# Mutational analysis of a nanobody designed against ClpS

The target is the ATP-dependent Clp protease adapter protein ClpS from *Helicobacter pylori*.

Target sequence: MKMHQIPTPTMSQVIMLNDSITTAEFMVSALRDFFDKPLEEAQKLMLSIHRDGDGVCGVYPYEIAIYKAVCVRDKARARFPLRLMVQEVK

Starting nanobody, numbered sequentially: EVQLVESGGGLVQPGGSLTLSCAASGFIFGIVLIAWYRQAPGKKRELVAGISPRGVTKYADSVKGRFTISRDNAKNSVYLQMNSLRAEDTAVYYCAAIRLGTELNDLYDYWGQGTLVTVSS

The predicted pose of the binder on its target:
Amino acid sequence: MKMHQIPTPTMSQVIMLNDSITTAEFMVSALRDFFDKPLEEAQKLMLSIHRDGDGVCGVYPYEIAIYKAVCVRDKARARFPLRLMVQEVK
Amino acid sequence: EVQLVESGGGLVQPGGSLTLSCAASGFIFGIVLIAWYRQAPGKKRELVAGISPRGVTKYADSVKGRFTISRDNAKNSVYLQMNSLRAEDTAVYYCAAIRLGTELNDLYDYWGQGTLVTVSS
Repeated sequence: MKMHQIPTPTMSQVIMLNDSITTAEFMVSALRDFFDKPLEEAQKLMLSIHRDGDGVCGVYPYEIAIYKAVCVRDKARARFPLRLMVQEVK
Repeated sequence: EVQLVESGGGLVQPGGSLTLSCAASGFIFGIVLIAWYRQAPGKKRELVAGISPRGVTKYADSVKGRFTISRDNAKNSVYLQMNSLRAEDTAVYYCAAIRLGTELNDLYDYWGQGTLVTVSS
């Protein structure tokens, strides 16, 4: 079994993608609960994601970024098609 | 195609221990996390523990200190050691492998069929 390996320590950003089904309320709650955004910041970020099509939720070491993205997607997927990306930051 | 097969489930008394195994076969490219999930009757499936290719582990708060995830690359297997089991741990446990998509680096996953753990006196 070959697994993808990332050199240590890689900082990565978690990016939340907009879609037409995921509610603003869910997006704000996820930004607060998993990315530690204060309410006002989470609301502003949600609006910018809606406007721009995506937005950066935070920057973390790779494995933490992956874990956070997985946790948000897991919470969403029974109700919403919310997608997240994890991308290395140069 | 990735295939994941869980084993080791069963009936155990509260306070007991059990080891779950997840054997992987087939081609696994781009895997970034192998994780155990569980789903109790009437509840949503929840992440229990994950392990990265580098061996970095994460645990749900509800199982920290009681469960340990580990892997054996020679056997293409991941394990969940469950100690101090409680009735609330009763669930079907699933192994999942999570990869990033090649174009967008978004998440995709593969699932086993699950193994039942029942904690009852």

All structures and binding effects described here are computed rather than measured.

## 1. N105T and D109A

The nanobody mutations N105T and D109A are expected to hurt greatly. In the starting design, N105 shares a backbone hydrogen bond with target strand residue V86, and D109 forms salt bridges with target helix residues R73 and R77. The candidate cannot be placed reliably. Lost charge pairing is a plausible cause, although threonine may contribute.

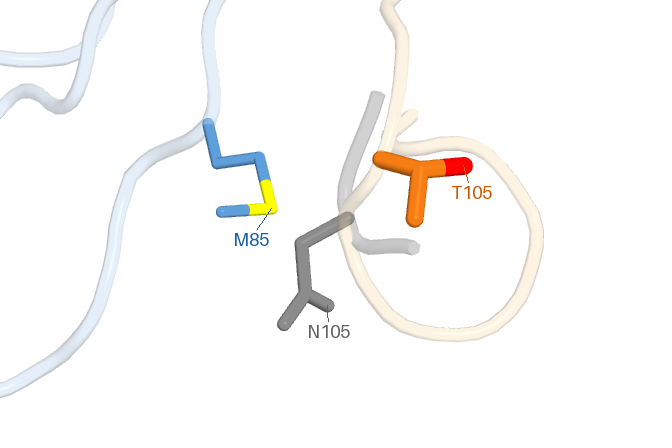
N105T near target M85, with the previous binder overlaid on the new pose (old side chain gray, new orange, target blue). The close-ups each come from a single predicted structure, whose polar contacts are dashed; the description keeps to bonds found in a majority of the models.

## 2. L33Y

L33Y is expected to hurt severely. This CDR1 leucine only grazes target I66 and V70, and with tyrosine the binding mode becomes uncertain. The larger, more polar ring may fit poorly against this hydrophobic stretch of helix.

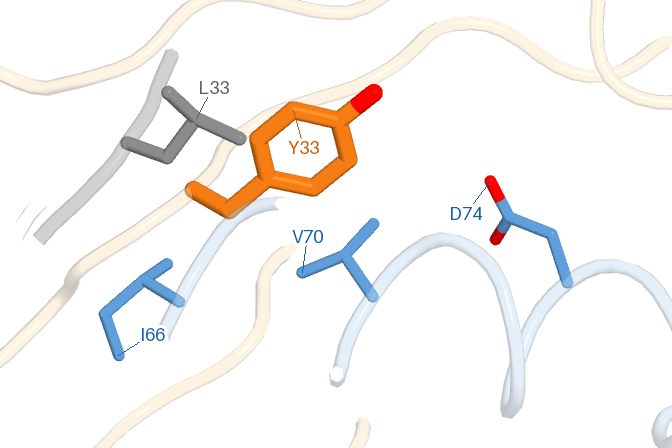
L33Y beside target I66, V70 and D74.

## 3. R54I and L100R

Together, R54I and L100R are expected to hurt greatly. Binder R54 originally forms a salt bridge with target E63, while L100 rests against target I66. No dependable pose emerges, perhaps because the pair removes a complementary charge and puts another beside a nonpolar surface.

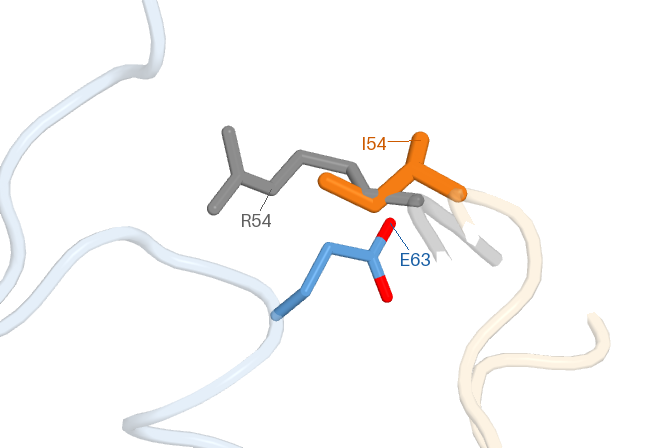
R54I near target E63, with the previous binder overlaid on the new pose.

## 4. I28D and G30Q

I28D with G30Q is expected to hurt substantially. Binder I28 brushes target K2, whereas D28 has no stable partner, and neither does glycine or glutamine at position 30. The nanobody adopts a different pose, which these sparse contacts do not explain.

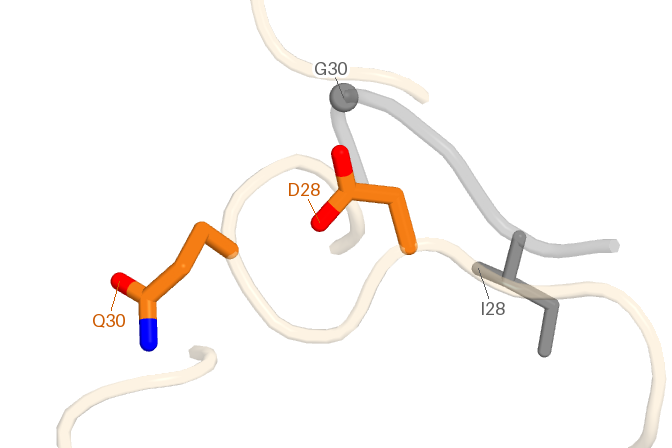
I28D and G30Q, with the previous binder overlaid on the new pose.

## 5. L104F

L104F is expected to make little difference, so the starting design remains the current lead. Leucine skims target M85 and Q87, and phenylalanine skims target R83 and M85, suggesting a peripheral side chain.

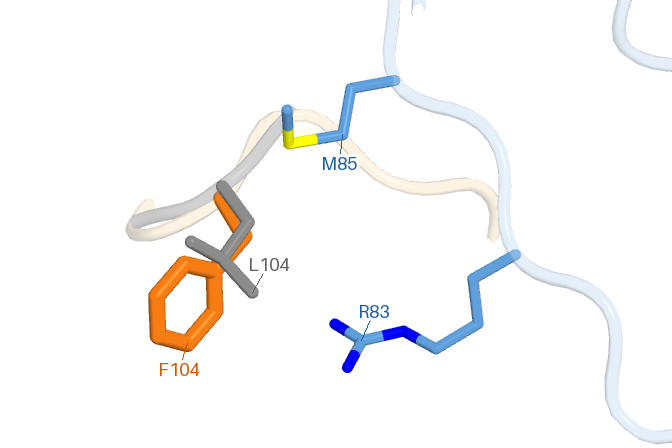
L104F beside target R83 and M85.

## 6. E103R

E103R is expected to help slightly, and this candidate becomes the current lead. Neither side chain at this CDR3 position steadily touches the target. Binder S52 gains packing against target E63, but any benefit of the charge reversal appears indirect.

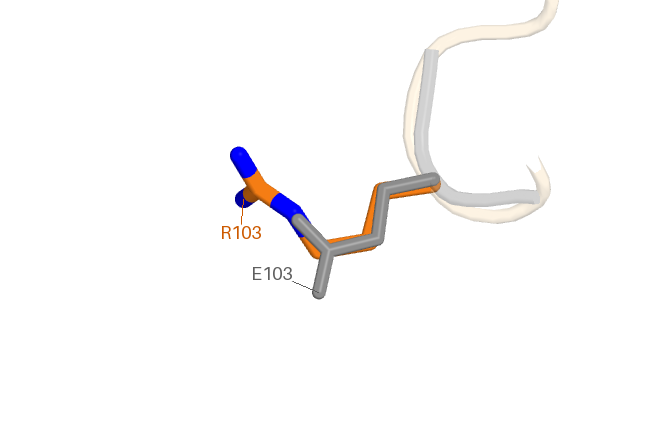
E103R in the nanobody.

## 7. L104S and D106E

The combination of L104S and D106E is expected to be neutral and is not retained. Position 104 stays marginal, and E106 preserves the salt bridge from D106 to target R83, suggesting that either acid is tolerated. Elsewhere, contacts with the target's N-terminus appear, while some with target E63 and I66 disappear.

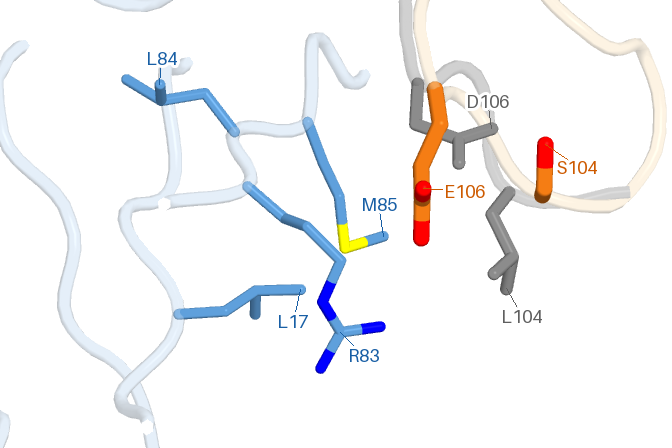
D106E and L104S near target L17, R83, L84 and M85.

## 8. F29S and N105D

F29S and N105D are jointly expected to hurt. Binder position 29 has no stable target contact before or after. D105 keeps the backbone bond to target V86 and adds packing against target Q87. These contacts leave the decline unexplained, though removing phenylalanine could unsettle CDR1.

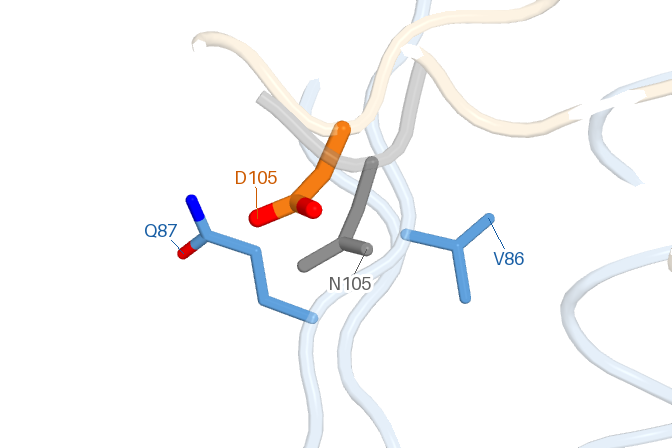
N105D beside target V86 and Q87.

## 9. R54P and K58I

Combining R54P with K58I is expected to hurt greatly. I58 lies against target Y67 as lysine does, but P54 gives up the salt bridge to target E63. The missing charge or proline's constraint on CDR2 could be responsible, although neither mutation is tested alone.

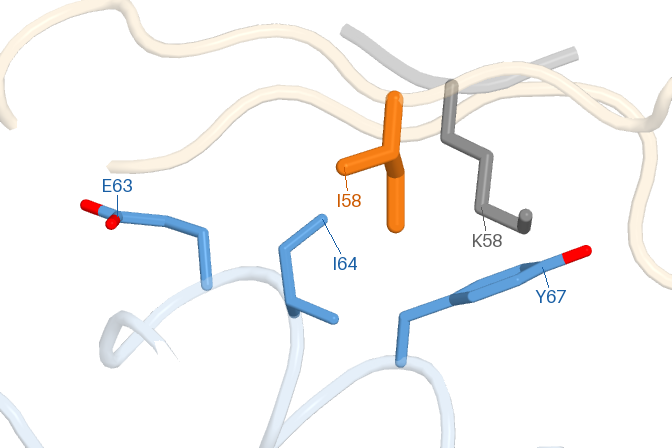
K58I near target E63, I64 and Y67.

## 10. I51W and D106W

I51W plus D106W is expected to hurt severely. W106 trades the salt bridge to target R83 for packing against target L17, R83 and M85. Binder position 51 has no steady target partner in either form. The new packing may not repay the lost charge pair, or W51 may crowd the nanobody's own fold.

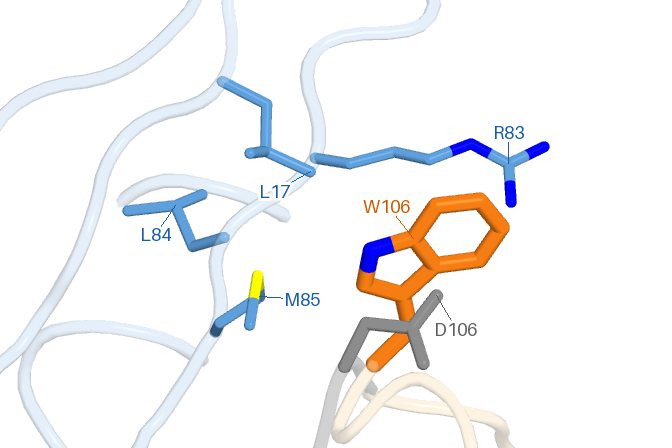
D106W among target L17, R83, L84 and M85.

## 11. I31H and L104Y

The candidate carrying I31H and L104Y is expected to hurt binding. Position 31 remains without a stable contact, and Y104, like leucine, only grazes target M85 and Q87. Other contacts rearrange, including loss of the salt bridge from binder R54 to target E63, but candidate 7 tolerates that loss, so the cause is unclear.

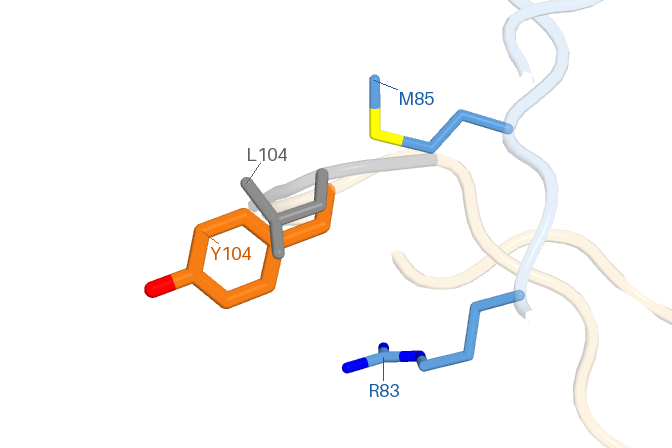
L104Y near target R83 and M85.

## 12. K58F and N105V

K58F with N105V is expected to hurt greatly. In the current lead, K58 meets target Y67 and N105 bonds to the backbone of target V86, whereas the candidate has no reliable placement. Valine, like threonine in candidate 1, is β-branched and might disfavor the loop's conformation, but both come with a second mutation.

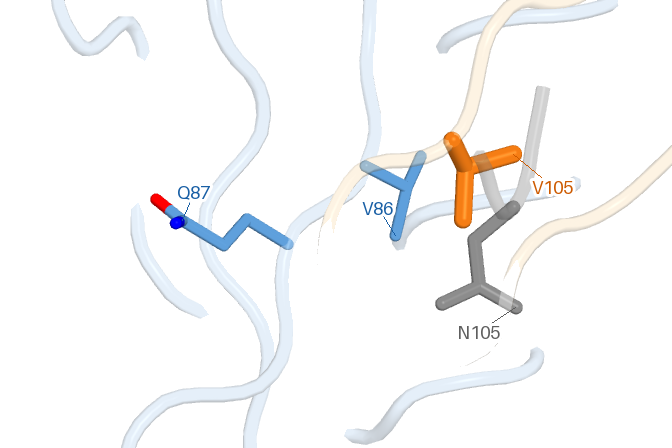
N105V beside target V86 and Q87.

## 13. V32A and T102P

V32A and T102P are expected to help, and both join E103R in the current lead. Alanine gives up valine's packing against target Y62 and I66, and neither residue at position 102 steadily touches the target. The contacts do not explain the gain, though proline might stiffen CDR3 in a useful shape.

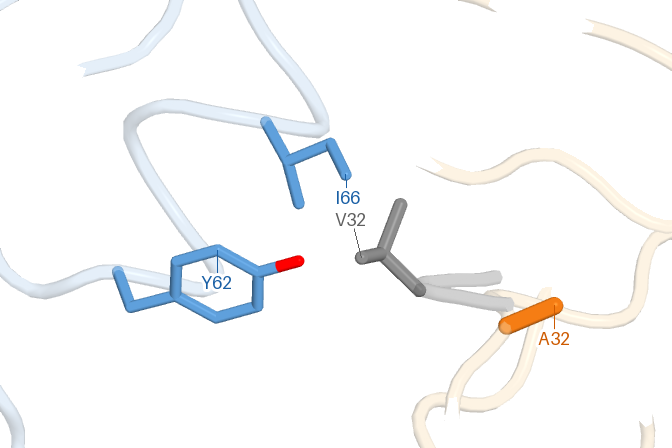
V32A near target Y62 and I66.

## 14. P102T and R103I

The reversion P102T, together with R103I, is expected to hurt substantially. Neither position holds a target contact before or after. Loop shape or surface charge may matter here, but the two effects cannot be separated.

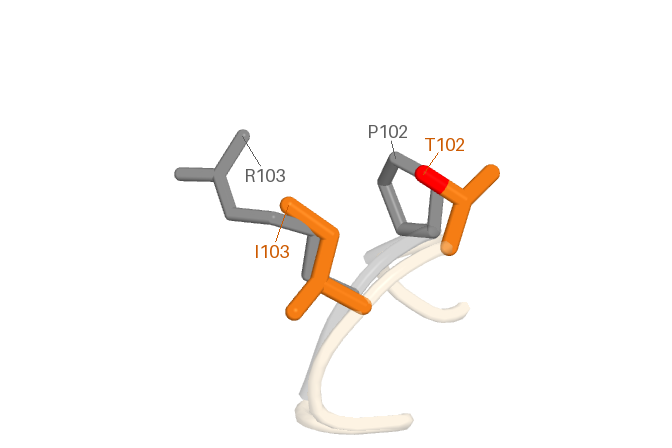
P102T and R103I in the nanobody.

## 15. N105G and D106E

N105G with D106E is expected to help, and both are carried forward. G105 sheds asparagine's packing against target Q87 but keeps the backbone bond to target V86, and the backbone of binder L104 gains a hydrogen bond to target Q87. Position 106 now touches the target only lightly with either acid. Glycine's flexibility may let the loop settle along the strand, although its contribution is not isolated.

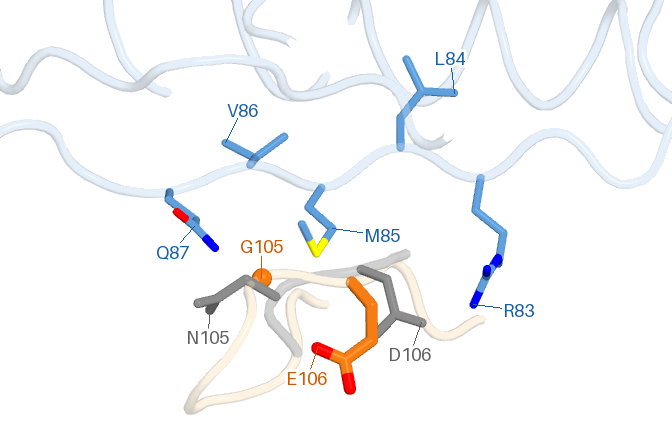
N105G and D106E along target R83, L84, M85, V86 and Q87.

## 16. L104F and G105N

Pairing L104F with G105N is expected to hurt greatly. The bond to target V86 survives, but position 104 loses its backbone bond to target Q87. The pose shifts, and binder L33, G50 and I51 lose contacts with target Y67. The neutral result of L104F in candidate 5 points toward the loss of glycine, though that comparison involves a different background.

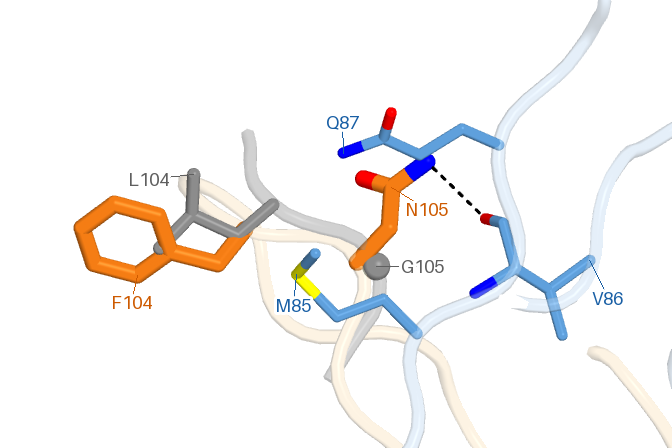
G105N and L104F near target M85, V86 and Q87.

## 17. K58V and L107Y

K58V and L107Y are expected to hurt severely, leaving the current lead unchanged. Binder L107 nestles against target A69, V70 and R73, and K58 lies against target Y67. The mutated nanobody has no trustworthy pose. Tyrosine may be too bulky for the leucine site, or valine a poor substitute for the long lysine chain.

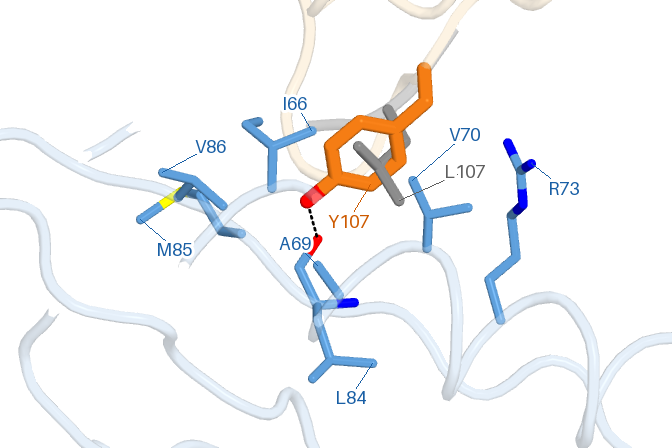
L107Y among target I66, A69, V70, R73, L84, M85 and V86.

## Final design

Candidate 15 is the best overall and is predicted to be far better than the starting design, with a confidently modelled interface. It carries V32A, T102P, E103R, N105G and D106E.

Final sequence: EVQLVESGGGLVQPGGSLTLSCAASGFIFGIALIAWYRQAPGKKRELVAGISPRGVTKYADSVKGRFTISRDNAKNSVYLQMNSLRAEDTAVYYCAAIRLGPRLGELYDYWGQGTLVTVSS

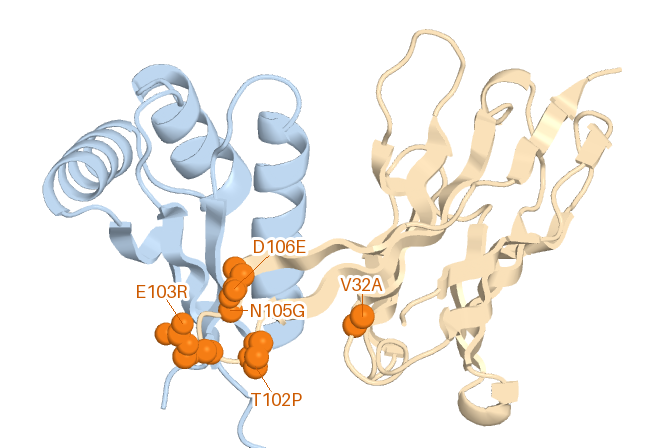
The final complex, with the target pale blue, the binder pale orange and side chains that differ from the start as orange spheres.

## What the predictions favor

Along the target helix, the predictions favor nonpolar packing flanked by complementary charges. Binder L33, I98, L100 and L107 cover target Y62, I66, Y67, A69 and V70. At one end, binder R54 pairs with target E63, and K58 rests on target Y67. At the other, binder D109 pairs with target R73 and R77, and Y37 hydrogen bonds to target D74.

At the target strand, the modelled grip comes mainly from the backbone of binder positions 104 and 105, which bonds to target Q87 and V86. The preferred loop combines glycine at 105 and an acid at 106 with P102 and R103, which lack steady target contacts.

The predictions argue against tyrosine at binder position 33. On the weaker evidence of paired mutations, they also discourage removing the charges at 54, 58 or 109, introducing charge at 100, β-branching at 105, and large aromatics at 106 or 107.